User: What surface does this nanobody cover on its target, a DUF3806 domain-containing protein from the PVC group?

Target sequence: MNTPEQEPEELVVETAEGTVFSHTTEVEDFPQKVIPVNSAESVQFQSWEQNASEFLTAYAEPQSKNELIQYDEAFKAWQVSPVKQHSAQDVINLLGAYLGQRMVRDFDMEWVMVTDQYGQDYAVRHKSSELMTFPFSSVMKRIEDNEHEFIHGVYHVLKHELENGEFKQRTNSEQGGPPIP

Starting nanobody: DVQLVESGGGLVQPGGSLRLSCAASGRTSNIRVMGWFRQAPGKAREFVVAIYRSGLTLDAVSLEGRFTISRDNAKNTVYLQINSLRPEDTAVYYCASYSGREFYYPSSASDFDYWGQGTLVTVSS

In silico complex, binder last:
């Protein structure tokens, strides 16, 4: 005698067509899965990085000797060009790989694949802390938002934050590094 | 968990100034970045300004330096100073905080961990 109606009448989420400004900003915690990239992926990223220098040639004469600023200048020129030689996906691949490979070389980071509730994305992760960043998504977001002049900024803010000890060290990895005070 | 409460919104005239406040409570010692975003009716959310725990600040270039973030650590509060207000600055302004391990260089697509309820700023004569 317990066969109740299983149909909720409706999930009525609309108000009387009014705008709702309130947010429940609470996002349930989902475990991130972080695994190293494989050798094929690493070779692909190296190839994109190598090809990124041709992007500079295609889009701007550099005004700066700073390579990061040169890429920002080229990215801006590509975004405003009426005739684009590279697709948005090409730019994401080339500049994302360039930025990520700079971080790997300069900041003791490594490429990983991250899986979470929003999908999969490639990141670079600091080997001795839990810090990571997503170079391909960083470029993609700037294209979508029509923003530029971010490559130099991302690099130097990351450098500043790593040097000032903002990120928690990985404790079970102490056999690979010194104890943290 | 972090709770963020904005205040200071209201109706202002073009050319005026306004200061918004965001009071943080809860596990505030873990906050690495705090920022302000805004959303005009019918538009996507837009990054305005952020401050890192180190004290470093970043502005959206398109806002021409009219928006300044500051912080009072004793009150666990950040402020958004908006100068030379224009009708296009009309929006709901949101405070947001980030405590995760991901390095954030904010953009309009940034997804911070905790968000306030927003405070409405209306710029009209």
């Amino acid at each position: 005698m317990n066969t109740p109606e299983q149909e909720p009448e409706e999930l009525v989420v609309e108000t009387a067509e009014g705008t709702v400004f309130s947010h429940t900003t609470e996002v349930e915690d989902f475990p991130q899965k972080v695994i190293p990239v494989n050798s094929a992926e690493s070779v692909q990223f190296q190839s994109w990085e190598q090809n990124a220098s041709e992007f500079l040639t295609a889009y701007a004469e550099p005004q700066s000797k700073n390579e990061l600023i040169q890429y920002d200048e080229a990215f801006k020129a590509w975004q405003v060009s009426p005739v684009k030689q590279h697709s948005a996906q090409d730019v994401i691949n080339l500049l994302g790989a360039y930025l990520g490979q700079r971080m790997v070389r300069d900041f003791d980071m490594e490429w990983v694949m991250v899986t979470d509730q929003y999908g999969q994305d490639y990141a670079v992760r600091h080997k001795s802390s839990e810090l990571m960043t997503f170079p391909f998504s960083s470029v993609m977001k700037r294209i979508e938002d029509n923003e530029h002049e971010f490559i130099h900024g991302v690099y130097h803010v990351l450098k500043h934050e790593l040097e000032n000890g903002e990120f928690k060290q990985r404790t079970n990895s102490e056999q690979g590094g010194p104890p943290i005070p | 968990d972090v709770q963020l409460v904005e205040s200071g919104g209201g109706l202002v005239q073009p050319g005026g100034s306004l200061r918004l406040s965001c009071a943080a409570s809860g596990r505030t010692s873990n906050i690495r970045v705090m920022g302000w975003f805004r959303q005009a009716p019918g538009k996507a959310r837009e990054f305005v300004v952020a401050i890192y725990r180190s004290g470093l600040t970043l502005d959206a270039v398109s806002l021409e330096g009219r928006f300044t973030i500051s912080r009072d650590n004793a009150k666990n509060t950040v402020y958004l100073q908006i100068n030379s207000l224009r009708p296009e600055d009309t929006a709901v302004y949101y405070c947001a905080s980030y405590s995760g391990r991901e390095f954030y260089y904010p953009s309009s697509a940034s997804d911070f961990d905790y968000w306030g309820q927003g405070t409405l700023v209306t710029v009209s004569s």

Expert: It covers a helical face running from target G153 to E161, with V157 in the middle, and the neighbouring loop from E130 to F134. CDR2 lies on the helix, while CDR3 spans both and reaches target R142. Numbering is sequential along each chain, not an antibody scheme. All structures and binding outcomes here are predictions, with no affinity measurements behind them.

User: What does S108->Y in the binder's CDR3 do?

Expert: It comes out far behind the starting design in the prediction. Serine only grazes target D145 and E147, and with tyrosine there is no reliable model of the complex. The ring may be too bulky for this edge of the site.

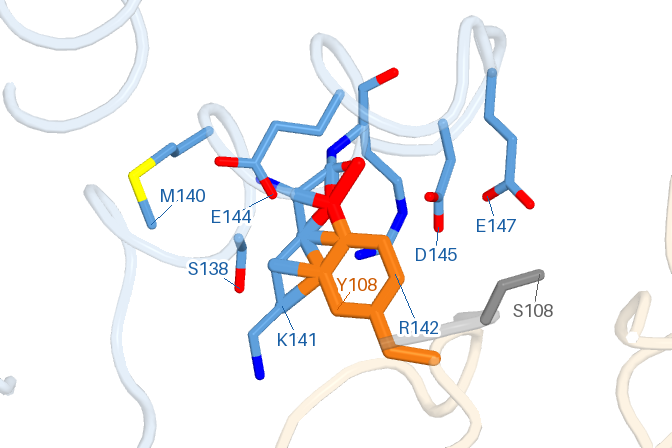
S108->Y near target R142, D145 and E147, with the old side chain gray, the new one orange and target residues blue. The close-ups each come from a single predicted structure, whose polar contacts are dashed; the description keeps to bonds found in a majority of the models.

User: What about L56->A and L58->N in CDR2, together with R101->K and E102->Y in CDR3?

Expert: This mutant is a better predicted binder and becomes the current lead. A56 keeps leucine's contacts with target V157 and H160, while N58 lets go of V157. K101 trades packing on target E130 for a hydrogen bond to Q32. Y102 also bonds to Q32 and adds M132 to glutamate's contact with F134. The pose shifts, and binder S54 gains hydrogen bonds with H160 and E161. This comparison cannot credit any one mutation.

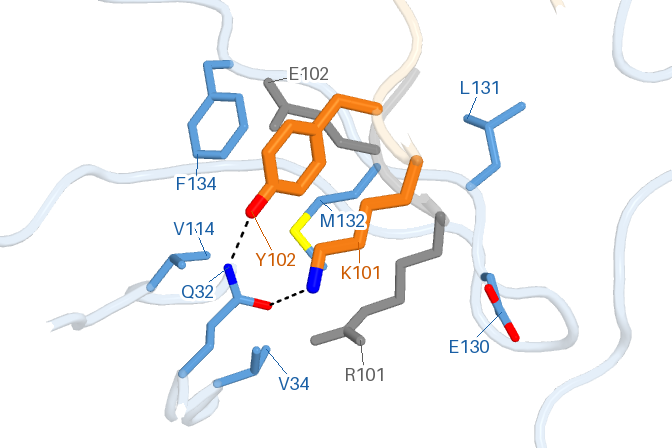
E102->Y and R101->K beside target Q32, E130, M132 and F134.

User: And G55->L in CDR2?

Expert: It ranks far lower than the current lead. Glycine just brushes target H160, and the leucine mutant has no dependable pose. The loop may need glycine's small size or its backbone freedom.

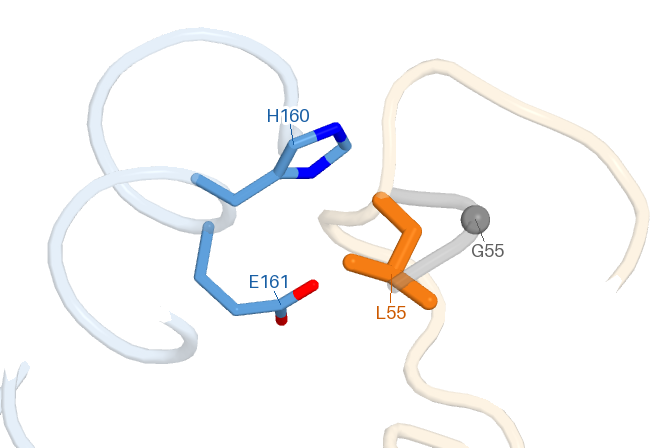
G55->L laid onto the earlier design's pose, near target H160 and E161.

User: How does F103->L in CDR3 fare?

Expert: It is predicted to weaken binding greatly. Phenylalanine sits between loop and helix, against target L131, T133, V157, L158 and E161, and its backbone hydrogen-bonds to M132 and T133. Leucine yields no trustworthy complex. Though also hydrophobic, it probably cannot fill that space as a flat ring does.

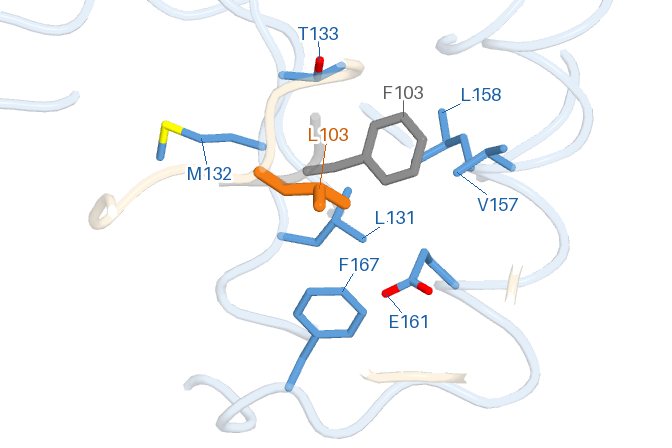
F103->L among target L131, M132, T133, V157, L158 and E161.

User: What happens with its neighbour, Y104->E?

Expert: That comes out far ahead in the prediction and is carried forward as the current lead. Tyrosine has no lasting target contact, whereas glutamate just reaches target K141. The pose shifts, bringing binder S54 against E166 and letting binder S108 hydrogen-bond to D145. Attraction between opposite charges plausibly helps, though so light a touch hardly explains the whole gain.

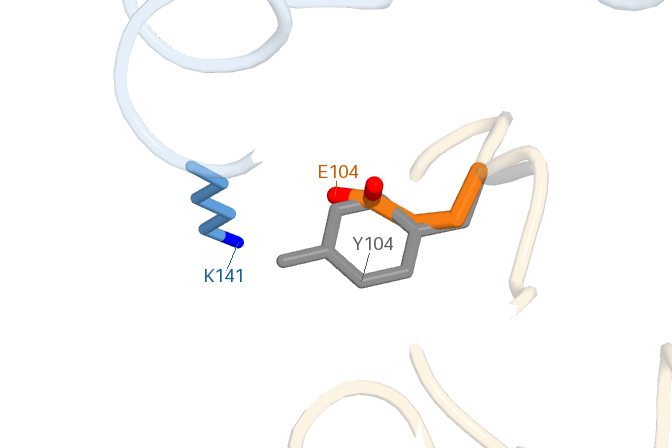
Y104->E beside target K141.

User: And the same exchange one position along, Y105->E?

Expert: This is a much poorer predicted binder. Y105 rests on target F150, G153, V154 and V157, with a backbone hydrogen bond to R142. The glutamate mutant cannot be placed with confidence. A charged group is probably a poor substitute for a ring on this nonpolar patch.

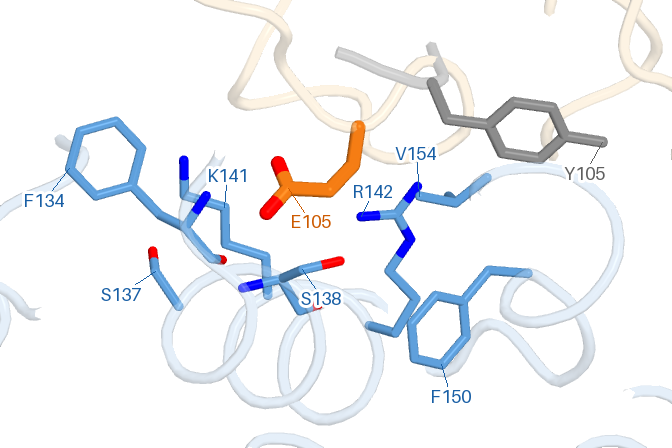
Y105->E near target K141, R142, F150 and V154.

User: What does Y52->R do in CDR2?

Expert: It ranks far lower. Tyrosine lies against target V157 and E161. Arginine forms a salt bridge with E161 but leaves V157, and in the shifted pose binder S54 loses hydrogen bonds with H160 and E161, plus its contact with N164. The new charge pair apparently cannot repay those losses.

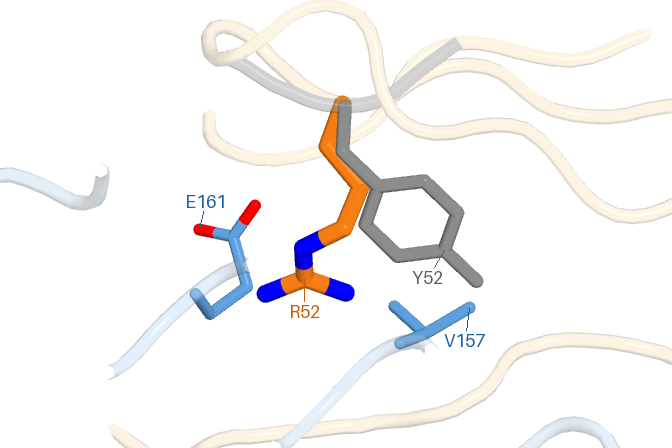
Y52->R beside target V157 and E161.

User: What about P106->V in CDR3?

Expert: It is predicted to strengthen binding, so it joins the current lead. Proline makes no steady target contact, and valine only skims target R142. Binder R53 and S54 even lose their contacts with E166. The contacts don't explain the gain, although removing proline's backbone constraint might help the loop settle.

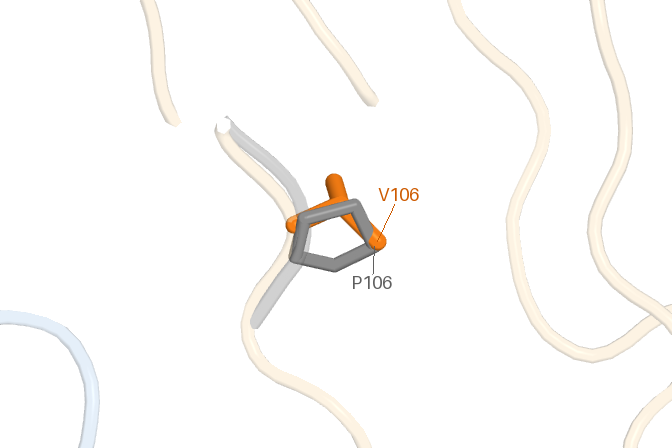
P106->V, with no target residue close enough to be drawn.

User: How do N58->L, K101->R, Y102->L and V106->P do together?

Expert: They come out far behind in the prediction, with no credible pose. In the current lead, K101 and Y102 bond to target Q32, Y102 covers M132 and F134, and the other two positions contribute little direct contact. The mutant undoes the favorable valine, but the blame cannot be divided among these mutations.

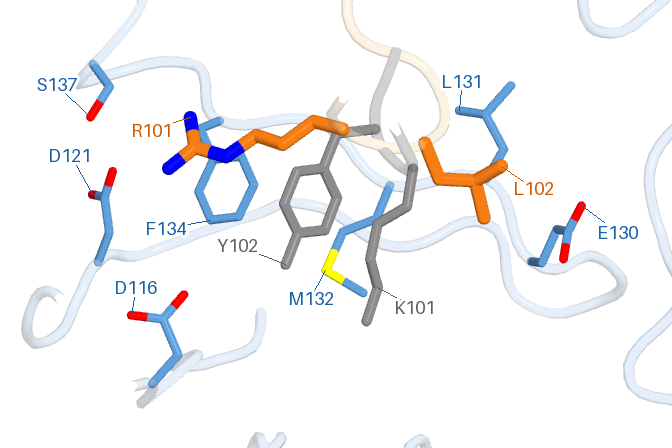
K101->R and Y102->L laid onto the earlier design's pose, near target E130, M132 and F134.

User: And A56->Y, Y102->S, F103->W and Y105->E?

Expert: The combination ranks far lower. Y56 keeps alanine's partners, while S102 gives up target Q32 and M132, stays on F134 and bonds to T133. W103 reaches E130 and F167 but leaves T133, V157 and L158. E105 retains only V157, and as the pose shifts, binder S107 loses its bonds to R142 and E147. Y105->E is damaging alone, so this cannot settle whether the other mutations are tolerated.

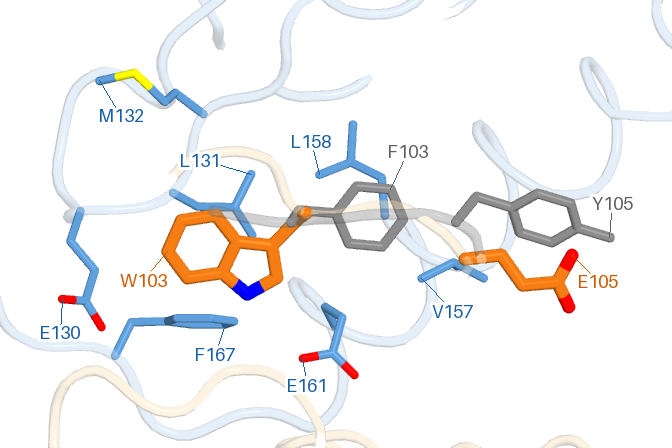
F103->W and Y105->E near target L131, V157, L158 and F167.

User: What does Y102->N do by itself?

Expert: Predicted binding is about unchanged, and the current lead keeps tyrosine. Asparagine stays against target F134 but loses the Q32 hydrogen bond and the M132 contact, which suggests that both are dispensable here.

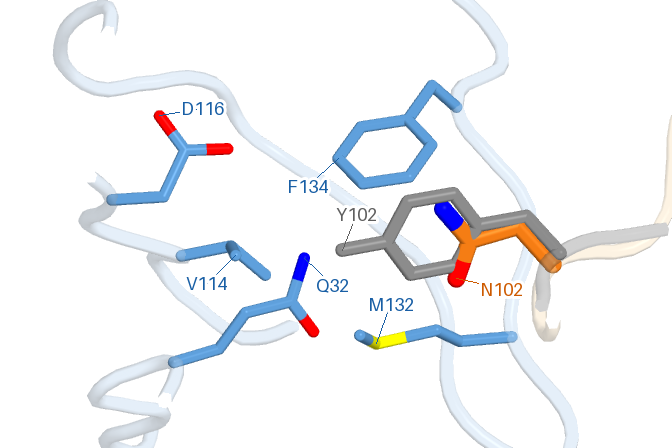
Y102->N near target Q32, M132 and F134.

User: What about A56->F, K101->R, E104->Y and V106->P?

Expert: That mutant is a far poorer predicted binder, and its placement is uncertain. In the current lead, A56 sits on target V157 and H160, K101 bonds to Q32, V106 grazes R142, and E104 by now forms a salt bridge with K141. Reversing the favorable mutations at 104 and 106 probably contributes, but no single effect is isolated.

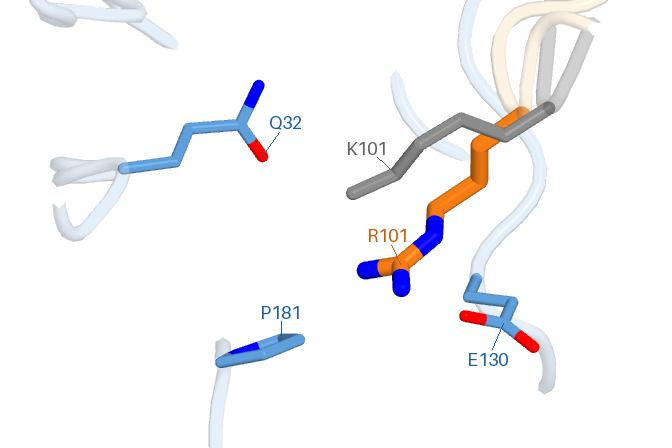
K101->R near target Q32, E130 and P181.

User: How does G55->F compare?

Expert: It is predicted to weaken binding sharply. Glycine brushes target H160 and E161. Phenylalanine presses on H160, but the pose moves, separating binder S54 from H160 and binder Y52 from E161. New salt bridges from binder R53 to E166 and binder D111 to R142 do not compensate. As with leucine, a large side chain seems to disturb how CDR2 sits.

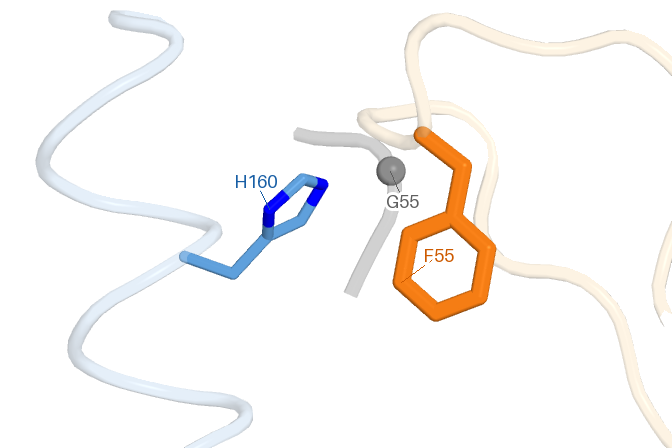
G55->F beside target H160.

User: And Y52->F?

Expert: It comes out behind in the prediction. Without the hydroxyl, the ring stays on target V157 but loses E161, and binder S54 loses its bond to H160. Binder R32, R53 and S54 pick up contacts with E166, to no net benefit. The hydroxyl may help hold CDR2 in register along the helix.

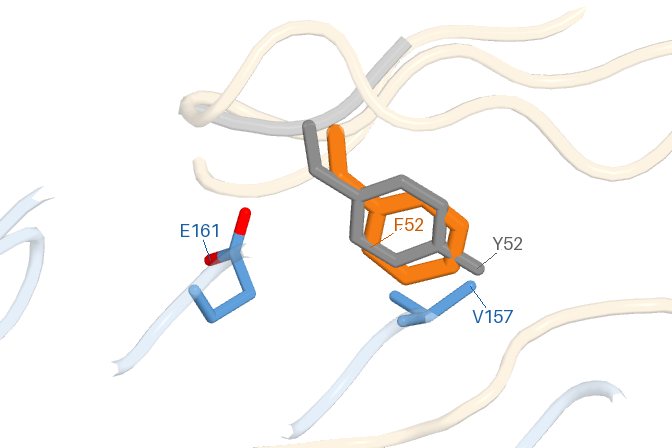
Y52->F beside target V157 and E161.

User: What happens with Y102->E?

Expert: It ranks lower. Glutamate keeps target F134 and loses Q32 and M132, just as asparagine does without penalty. The negative charge is therefore the likelier problem, perhaps because target D116 is nearby.

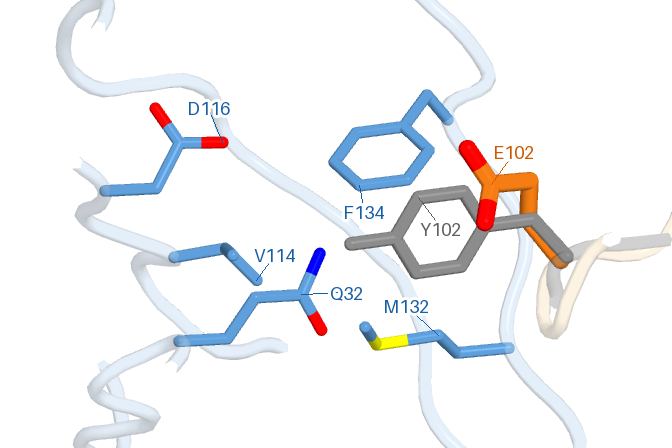
Y102->E near target Q32, D116, M132 and F134.

User: And Y52->L?

Expert: Leucine makes a much poorer predicted binder. It touches target V157 and E161 as tyrosine does, yet binder S54 loses its packing on H160 and E161 and a backbone hydrogen bond with E161. Binder R53 gains a salt bridge to E166 regardless. Arginine, phenylalanine and leucine all disturb S54, which suggests that tyrosine helps position it.

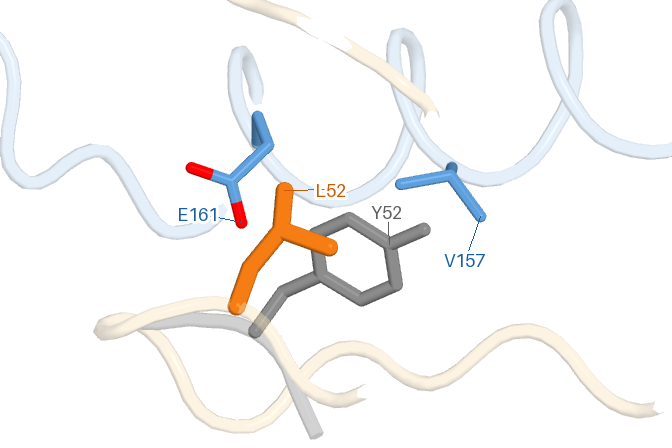
Y52->L beside target V157 and E161.

User: What does S108->T do?

Expert: It comes out about level in the prediction, so serine stays. Threonine rests against target E147, where serine only grazes D145 and E147. There seems to be room for an extra methyl group, though not for tyrosine's ring.

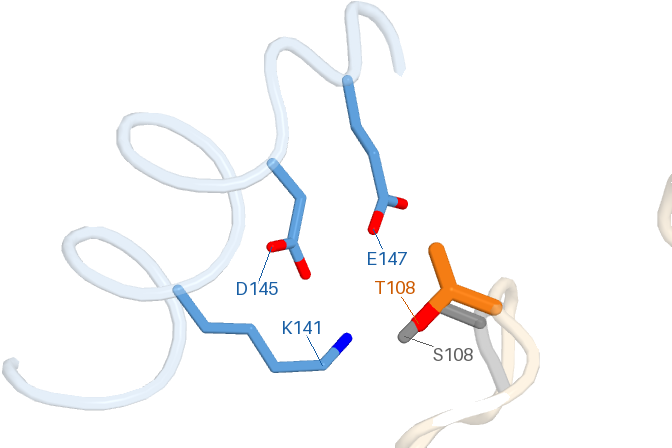
S108->T near target K141, D145 and E147.

User: Which design is best overall, and what does this target want from a binder?

Expert: The best carries L56->A, L58->N, R101->K, E102->Y, Y104->E and P106->V. It is a far better predicted binder than the start, with a confidently modelled interface.

Final nanobody: DVQLVESGGGLVQPGGSLRLSCAASGRTSNIRVMGWFRQAPGKAREFVVAIYRSGATNDAVSLEGRFTISRDNAKNTVYLQINSLRPEDTAVYYCASYSGKYFEYVSSASDFDYWGQGTLVTVSS

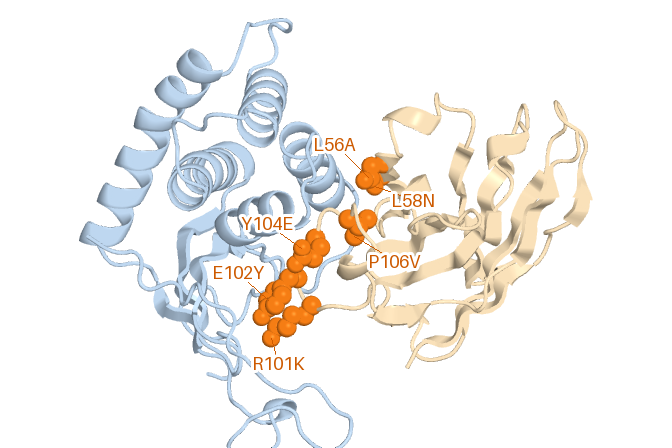
The whole final complex, with the target pale blue, the binder pale orange and side chains that differ from the start as orange spheres.

The predictions favor an aromatic core in CDR3, with binder F103 between the target's loop and helix and binder Y105 on the patch around V154. Beside it they favor an acidic residue at binder 104, facing target K141, and valine over proline at 106. Binder S107 and D111 add polar contacts with target R142, E147 and K141, although neither is tested by mutation.

In CDR2 they favor tyrosine at 52 and glycine at 55, which appear to keep S54 against target H160 and E161. Binder 102 accepts tyrosine or asparagine, and 108 accepts serine or threonine. The separate value of A56, N58 and K101 remains unknown.

The changes to avoid, by these predictions, are bulk at binder 55 or 108, negative charge at 102 or 105, leucine at 103, and any exchange that gains a peripheral contact while loosening CDR2 from the helix.